A binder for nascent polypeptide-associated complex protein faces two kinds of chemistry at one site. An exposed strand edge offers backbone groups that need hydrogen-bond partners, while the neighbouring sheet and helix present a greasy surface rich in methionine and leucine, with charges around its rim.

The target sequence is: MRGFSSRELRRLMRRLGMEMKPIENVQRVIIEAEDRNYIVEQPQVLVMSMRKGETVVQIFGKLKEEEKKEAKEALEISEEDVELVASQTGVSKEEARKALIEAEGDIAAAILLLEARKGA

The starting design, a 92-residue minibinder, is: QRIIIIIFDLEDEGEGEKEELERELRIQISHLKVFILFFRRILDEKIEEAREEEDEEEAEEILEEIVEMIRIFAEVVRIMLREIRRARRRLQ

Predicted structure:
Amino acid sequence: MRGFSSRELRRLMRRLGMEMKPIENVQRVIIEAEDRNYIVEQPQVLVMSMRKGETVVQIFGKLKEEEKKEAKEALEISEEDVELVASQTGVSKEEARKALIEAEGDIAAAILLLEARKGA
Amino acid sequence: QRIIIIIFDLEDEGEGEKEELERELRIQISHLKVFILFFRRILDEKIEEAREEEDEEEAEEILEEIVEMIRIFAEVVRIMLREIRRARRRLQ
Repeated sequence: MRGFSSRELRRLMRRLGMEMKPIENVQRVIIEAEDRNYIVEQPQVLVMSMRKGETVVQIFGKLKEEEKKEAKEALEISEEDVELVASQTGVSKEEARKALIEAEGDIAAAILLLEARKGA
Repeated sequence: QRIIIIIFDLEDEGEGEKEELERELRIQISHLKVFILFFRRILDEKIEEAREEEDEEEAEEILEEIVEMIRIFAEVVRIMLREIRRARRRLQ
């Protein structure tokens, strides 16, 4: 929120026993449930509160629903997989590991990524 | 201490400068609404305090506070409405 002076508006509200605080540069808000997450990416967030009482957090953005794939997508990249990718493409283990991370653990996709880079 | 979380889902909003301005206008109106709600609760509390005060001199002091609170409220609303009017003009 932008005013003629955020400081002046805050000062006036403080005289009423209120606080108004925009939270800048919020990357995301996550509501974590058992089977899925509800996410708002890059929301605009304002906190408005009373000195003795309630706080209201206003969150503006696009609400997305996401199934919990992170446990499934928690990458367990074995040294075996790194060795395989490195040997098939001729790159270092460090390069192979990076490609595997980018490919989310998919060996074939990592090899394709590395082969495409060689053509550049 | 109670925290109320309100999520304004902008699911159907398009992308573009005009749509961004419409979002900003909606956001500013929402802030004004919440401020008015908070003030009404504070004001109602103060009015009840004045009614329950048995000492006439103390009651008059509370009433003077209420008048000052209303003056400050009017100033905040004027500032917020100015911003809303600016946002509306940019949309047109």

All structures and outcomes here are computed predictions, not measurements, and real binding may differ.

The binder's strand pairs with target T55 through G61, its first helix lies across the target's sheet, and its second helix meets the target's helix. Each mutant carries edits to the binder and is compared with the running best, initially the starting design.

What does M69D/E75Q/I79F do in the second helix? M69 touches target L16, I79 touches target L9, and E75 lies against target L12, near the like charge of target E8.

Result: There is no clear predicted change, and the start remains the running best. Q75 removes the like-charge pairing, F79 also reaches target S6, and the leucine contacts persist. These effects may be small or may cancel.

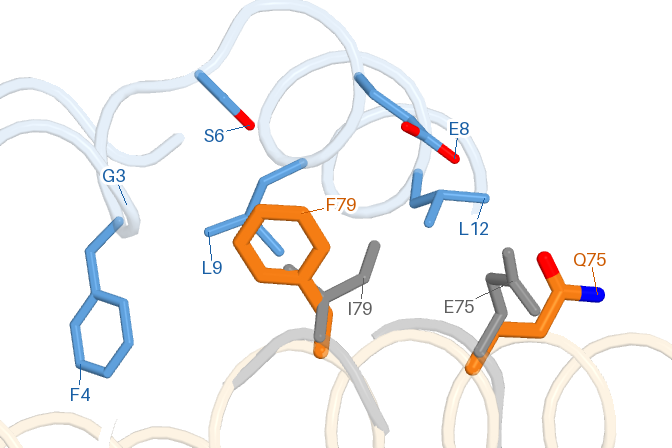
I79F and E75Q are shown near target S6, E8, L9 and L12, with old side chains gray, new ones orange and target residues blue. Here and below, any dashes link polar atoms that lie close in one sampled model; some don't hold up in repeat predictions, and the text doesn't count them.

How does I4Y/I27M/R86L fare? Strand residue I4 rests on target V56, first-helix I27 rests on target F60, and second-helix R86 has no lasting contact.

Result: The mutant is level by the score and is set aside. Y4 adds target E54, and M27 adds target M1 and Q44, so touching more residues need not help.

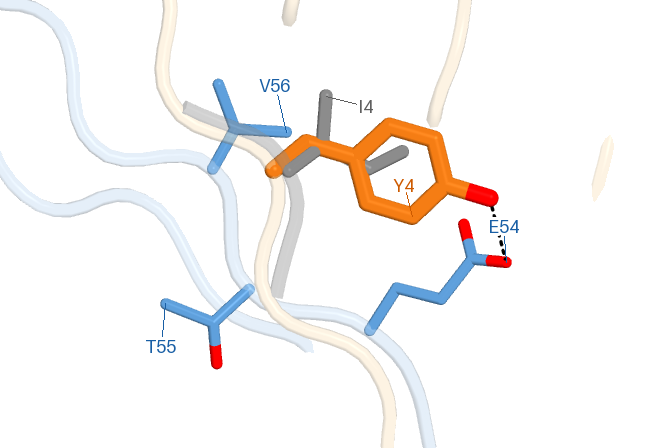
I4Y is shown beside target E54, T55 and V56.

What follows from R2L/I3K/I27L? On the binder's strand, R2 forms a salt bridge with target E54 and a backbone hydrogen bond with target T55, while I3 grazes target T55 and V57. I27 contacts target F60.

Result: The modelled interaction gets weaker, and the edits are dropped. L2 now meets target V57, K3 takes over the bond to target T55, and L27 keeps its contact. The strand's tip appears to slip, perhaps for want of the salt bridge.

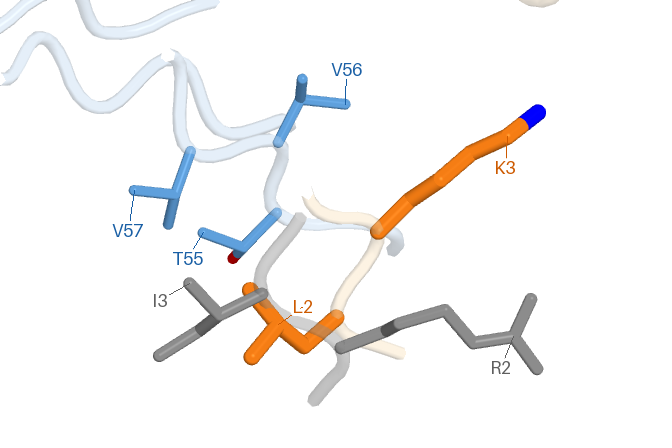
R2L and I3K are shown by target T55, V56 and V57, with the old binder laid onto the new pose.

What happens with I7G/F8L/F35H? Strand residue I7 touches target I59, and its neighbour F8 covers target Q58 and F60. First-helix F35 sits among target M13, L16 and M18.

Result: A large predicted loss leaves the running best unchanged. G7 hardly reaches target I59, L8 keeps its backbone bonds but leaves target Q58, and H35 meets target M13 and M48. Flexible glycine may loosen the strand, and polar histidine may suit the methionines poorly.

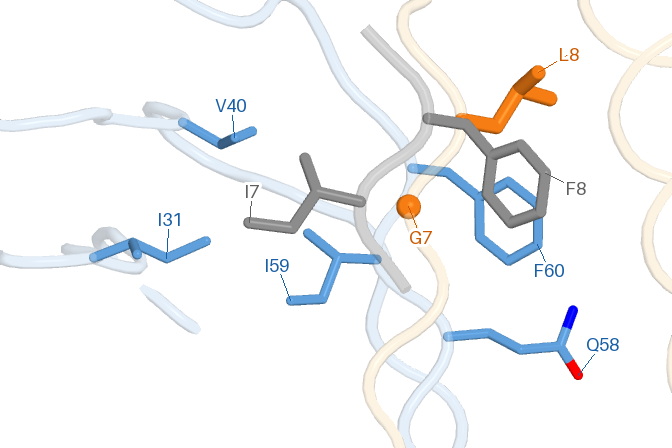
F8L and I7G are shown with target Q58, I59 and F60.

How does I7F/V34S/I72Q compare? I7 lies on target I59, first-helix V34 on target M48, V56 and Q58, and second-helix I72 on target L12, R15 and L16.

Result: The mutant is far inferior by the score and is discarded. It cannot be placed reliably on the target, so no new contacts can be read. Polar groups at two greasy positions and extra bulk on the strand are all plausible causes.

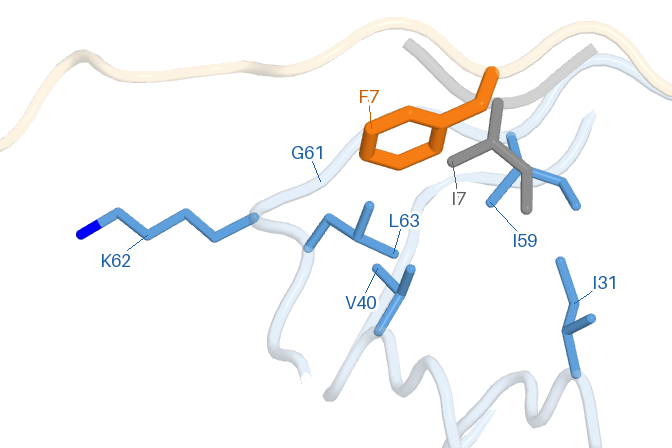
I7F is shown with target I31, V40, I59 and L63.

What is the effect of I3R/F35Y/F73V? F35 contacts target M13, L16 and M18, whereas I3 only brushes target T55 and V57, and second-helix F73 brushes target L16.

Result: The modelled interaction gets much weaker, and nothing is kept. Y35 trades target L16 and M18 for M20 and M48, V73 settles on target L16, and R3 stays marginal. Burying the tyrosine hydroxyl may be costly, though the other edits could contribute.

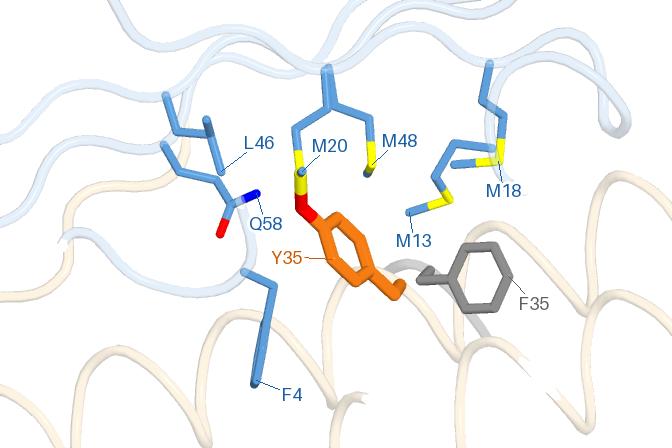
F35Y is shown among target M13, M18, M20 and M48.

Where does F8W/D9Q/I27L lead? F8 and I27 both touch target F60, F8 also touches target Q58, and strand residue D9 hydrogen-bonds to the backbone of target L63.

Result: Neither a gain nor a loss is predicted, so the start stays. W8 hydrogen-bonds to target Q58, Q9 keeps its bond and adds target K62, and L27 adds target Q44. The strand pairing survives, which may matter more than these additions.

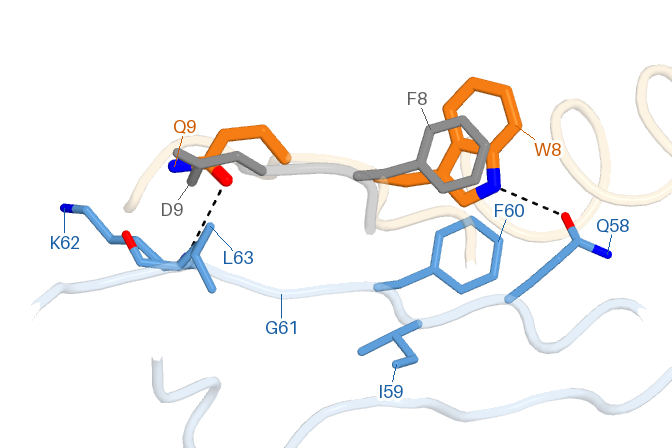
F8W and D9Q are shown along target Q58 through L63.

What comes of F38R/E75R/E83Y? First-helix F38 spans target M18, M48, S49, M50 and V56. In the second helix, E75 sits by target E8 and L12, and E83 skims target F4.

Result: The modelled interaction holds about steady, and the edits are not adopted. R38 forms a salt bridge with target E54, R75 forms one with target E8, and Y83 touches target G3. Arginine's long hydrocarbon stem retains most of F38's contacts, suggesting that a ring is dispensable there.

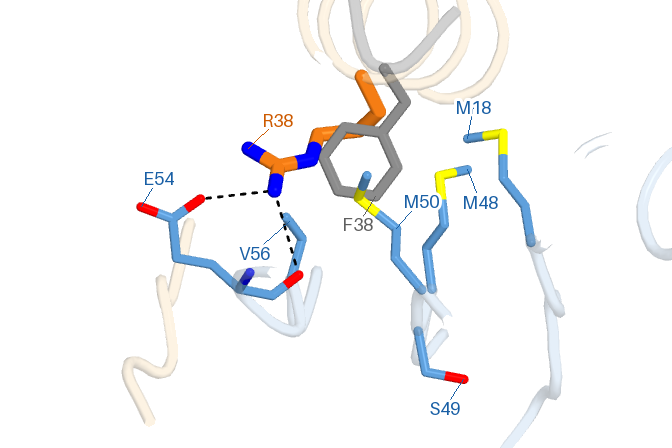
F38R is shown with target M18, M48, M50, E54 and V56.

How does I7T/F39D/R82I turn out? I7 contacts target I59, first-helix F39 contacts target L16, and second-helix R82 has no regular partner on the target.

Result: The predicted loss is large, and the start remains. T7 still touches target I59 and I82 stays free, but D39 leaves target L16, and binder D9 loses its hold on target L63. A carboxylate beside a greasy patch is a likely cost, possibly compounded by the more polar T7.

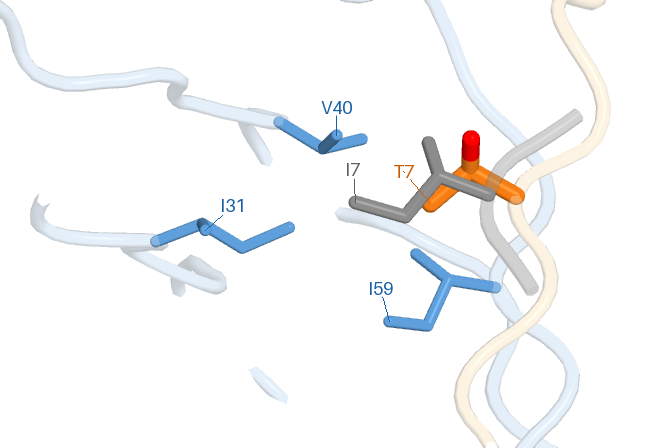
I7T is shown near target I31, V40 and I59.

What does F35L/E68D/I72V bring? F35 meets target M13, L16 and M18. In the second helix, E68 forms a salt bridge with target R15, and I72 touches target L12, R15 and L16.

Result: The score is about even, so the running best stands. D68 and V72 preserve their predecessors' contacts, while L35 lies against target M13 and M48. Position 35 seems to accept a smaller side chain that stays nonpolar.

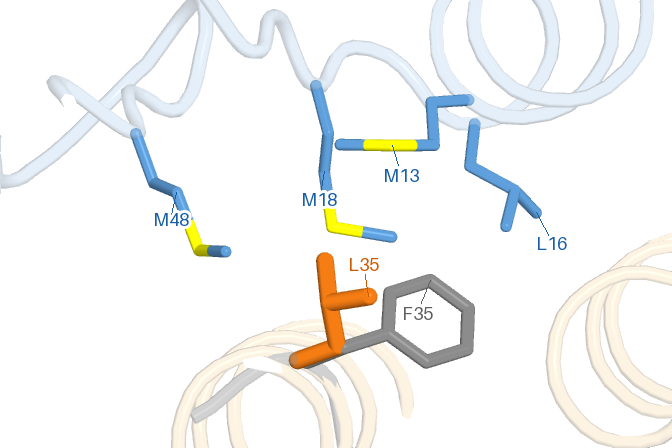
F35L is shown with target M13, L16, M18 and M48.

What happens with L10I/F38L/E45R? Loop residue L10 touches target F60 and G61, F38 covers the patch around target M18, M48 and M50, and first-helix E45 makes no lasting contact.

Result: This is a predicted gain, and the mutant becomes the running best. R45 hydrogen-bonds to the backbone of target K52, L38 keeps the methionine contacts, and I10 keeps the backbone bond to target G61. The new hydrogen bond is a plausible reason, but no edit is tested alone.

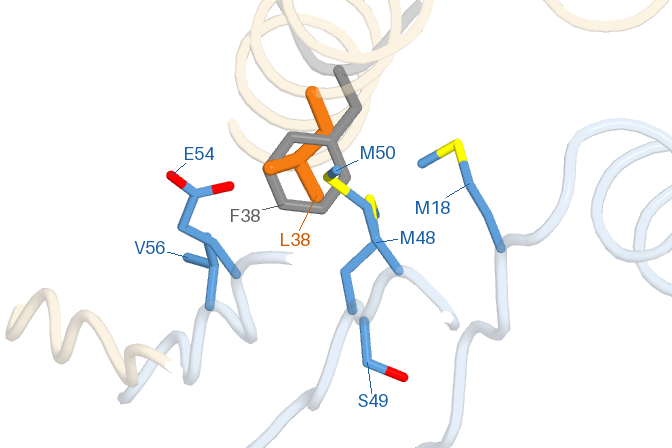
F38L is shown among target M18, M48, M50 and V56.

How does F8V/S30N/H31T fare? All three old residues touch target F60. F8 also touches target Q58, to which first-helix S30 hydrogen-bonds, and H31 reaches target F4 and L46.

Result: The mutant is superior by the score, and its edits join the running best. V8 and N30 stay on target F60, while T31 keeps target F4 and L46 and takes over the hydrogen bond to target Q58. Smaller side chains at 8 and 31 may let strand and helix fit the sheet better.

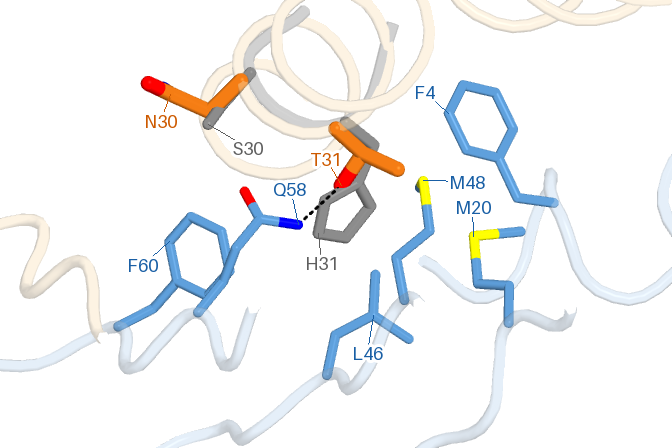
H31T and S30N are shown with target F4, L46, Q58 and F60.

What is the effect of I6L/E20R/I72V? Strand residue I6 rests on target V56, first-helix E20 has no stable contact, and I72 meets target L12, R15 and L16.

Result: The modelled interaction is essentially unchanged, and the edits are left behind. L6 turns to target Q58 while retaining backbone bonds to target V57 and I59, and V72 keeps the same partners. R20 remains unengaged. The interface appears to absorb these conservative swaps.

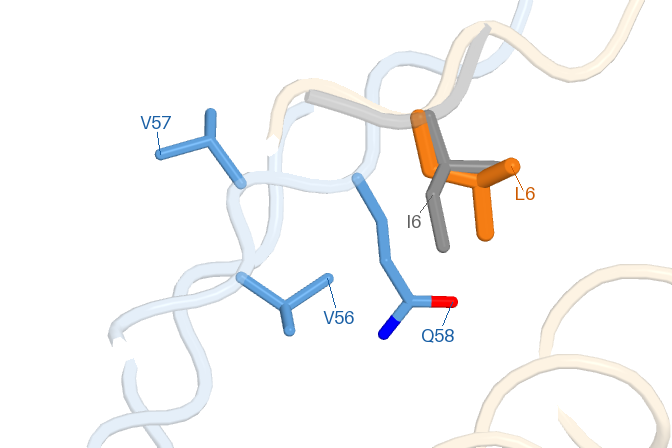
I6L is shown beside target V56, V57 and Q58.

What follows from V8A/F35L/V76G? V8 touches target F60, F35 now touches target M13, L16, M18 and M48, and second-helix V76 nestles among target L9, L12 and M13.

Result: A large predicted loss rules the mutant out. G76 scarcely reaches its partners, whereas A8 keeps its contacts and L35 stays among the methionines. Since F35L is tolerated in an earlier mutant, suspicion falls on glycine, which can leave a cavity and destabilize a helix, though A8 may contribute.

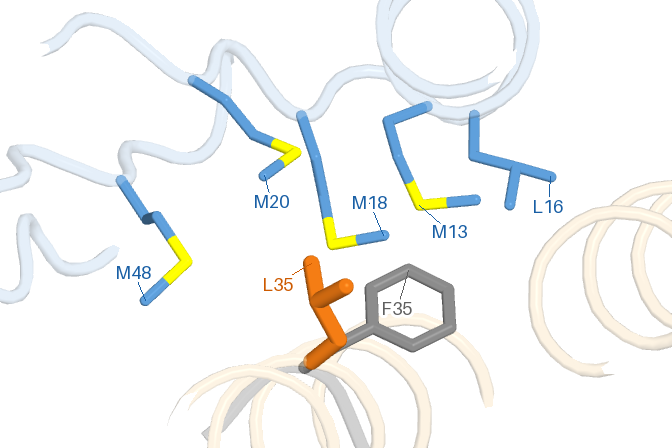
F35L is shown with target M13, L16, M18, M20 and M48.

How does I7F/M80Y/E83H compare? I7 contacts target I59. In the running best's second helix, M80 touches target F4 and L9, and E83 touches target G3 and F4.

Result: It is inferior by the score and is not kept. F7 spreads over target V29, I31, V40, I59 and L63, but Y80 loses target F4 and H83 disengages. The lost helix contacts may outweigh the additions, or the ring at 7 may itself fit poorly.

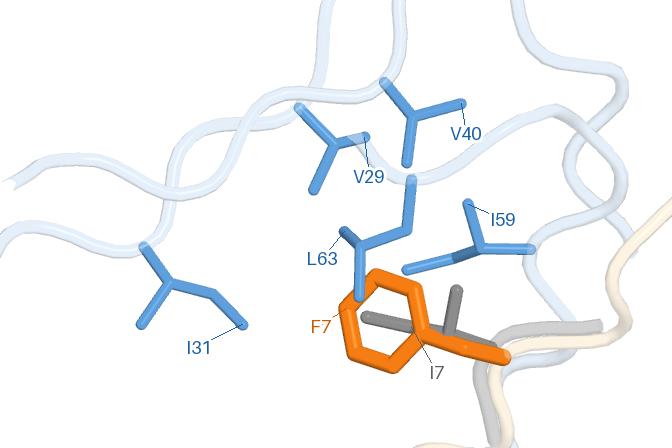
I7F is shown among target V29, I31, V40, I59 and L63.

What does V8I/F35Y/F73Y do? V8 lies on target F60, F35 lies among target M13, L16, M18 and M48, and F73 grazes target L16.

Result: The modelled interaction gets weaker, so the running best stays. The edited positions keep the same partners, and the contacts do not explain the loss. A hydroxyl at 35 in nonpolar surroundings would be consistent with the earlier F35Y mutant.

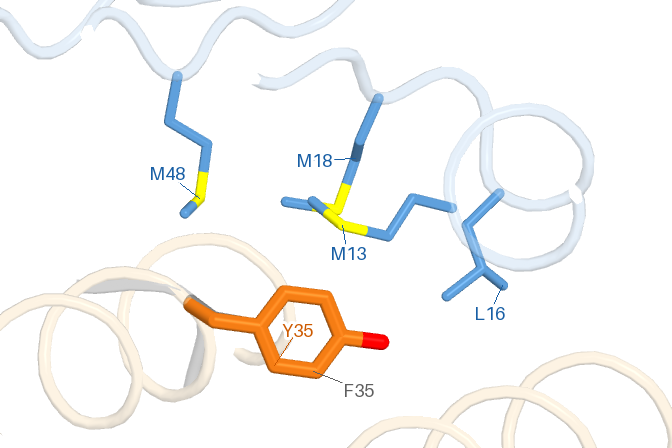
F35Y is shown beside target M13, L16, M18 and M48.

Where does I4T/I5L/Q28Y lead? On the strand, I4 touches target E54 and V56, and I5 skims target V57 and I59. First-helix Q28 touches target F4.

Result: The mutant roughly ties by the score and is set aside. T4 keeps its backbone bonds but loses its side-chain contacts, L5 engages target V57, and Y28 adds target M1 and a hydrogen bond to the backbone of target G3. These changes may offset one another.

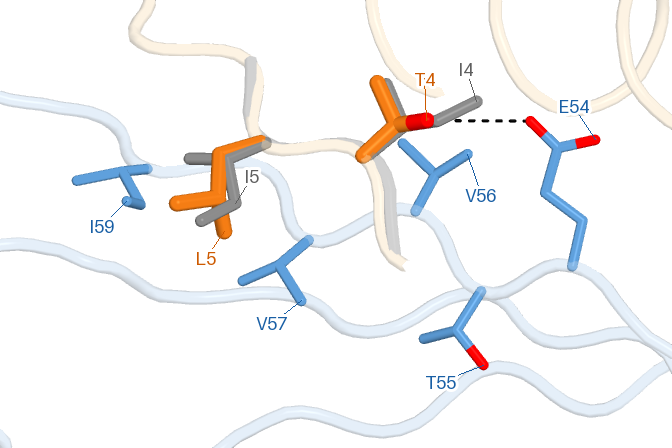
I4T and I5L are shown along target E54, V56, V57 and I59.

What comes of I4V/L32V/F39V? I4 contacts target E54 and V56, first-helix L32 brushes target F4, and F39 rests on target L16.

Result: There is a predicted loss, and the edits are dropped. V4 retains only its backbone bonds, V32 meets target F4, and V39 hardly reaches target L16. Because T4 sheds the same contacts in a mutant that ties, the shortened side chain at 39 is the likelier cause.

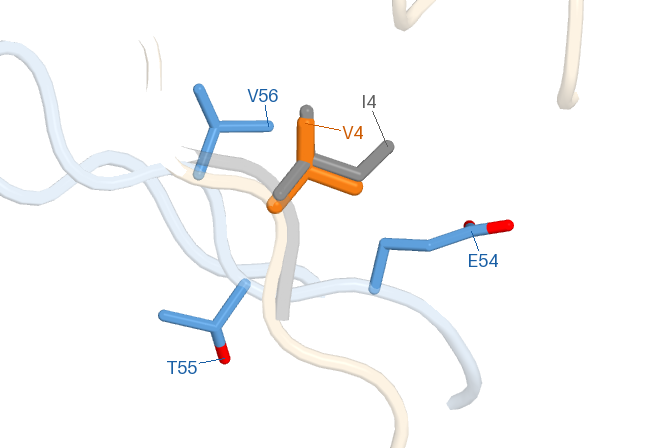
I4V is shown beside target E54, T55 and V56.

The overall best design carries F8V/L10I/S30N/H31T/F38L/E45R, a large predicted gain over the start, with a confidently modelled interface.

Its sequence is: QRIIIIIVDIEDEGEGEKEELERELRIQINTLKVFILLFRRILDRKIEEAREEEDEEEAEEILEEIVEMIRIFAEVVRIMLREIRRARRRLQ

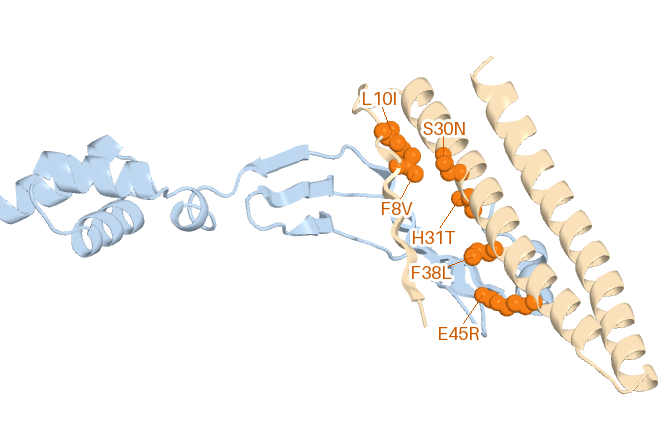
The whole final complex is shown with the target pale blue, the binder pale orange and side chains that differ from the start as orange spheres.

The predictions favor a binder whose residues 2, 4, 6, 8 and 10 pair through their backbones with target T55 through G61. Side chains at 4, 6 and 8 have some latitude, but isoleucine is the safest choice at 7, where every replacement belongs to a losing mutant.

They also favor nonpolar cover for the target's methionines and leucines: V34, phenylalanine or leucine at 35, L38 and a bulky F39 on the binder's first helix, with isoleucine or valine at 72, V76 and M80 on its second. Around target Q58 and F60, the preferred binder combination is V8, N30 and T31. At the rim, the best design places binder R2, R41 and R45 against target E54, and an acid at binder 68 against target R15.

Since the edits come in groups, individual blame remains an inference. Still, the predictions argue against glycine at binder 7 or 76, polar groups at 34, 35, 39 or 72, and giving up the salt bridge from binder R2. They favor preserving the strand pairing and its nonpolar cover over merely collecting extra contacts.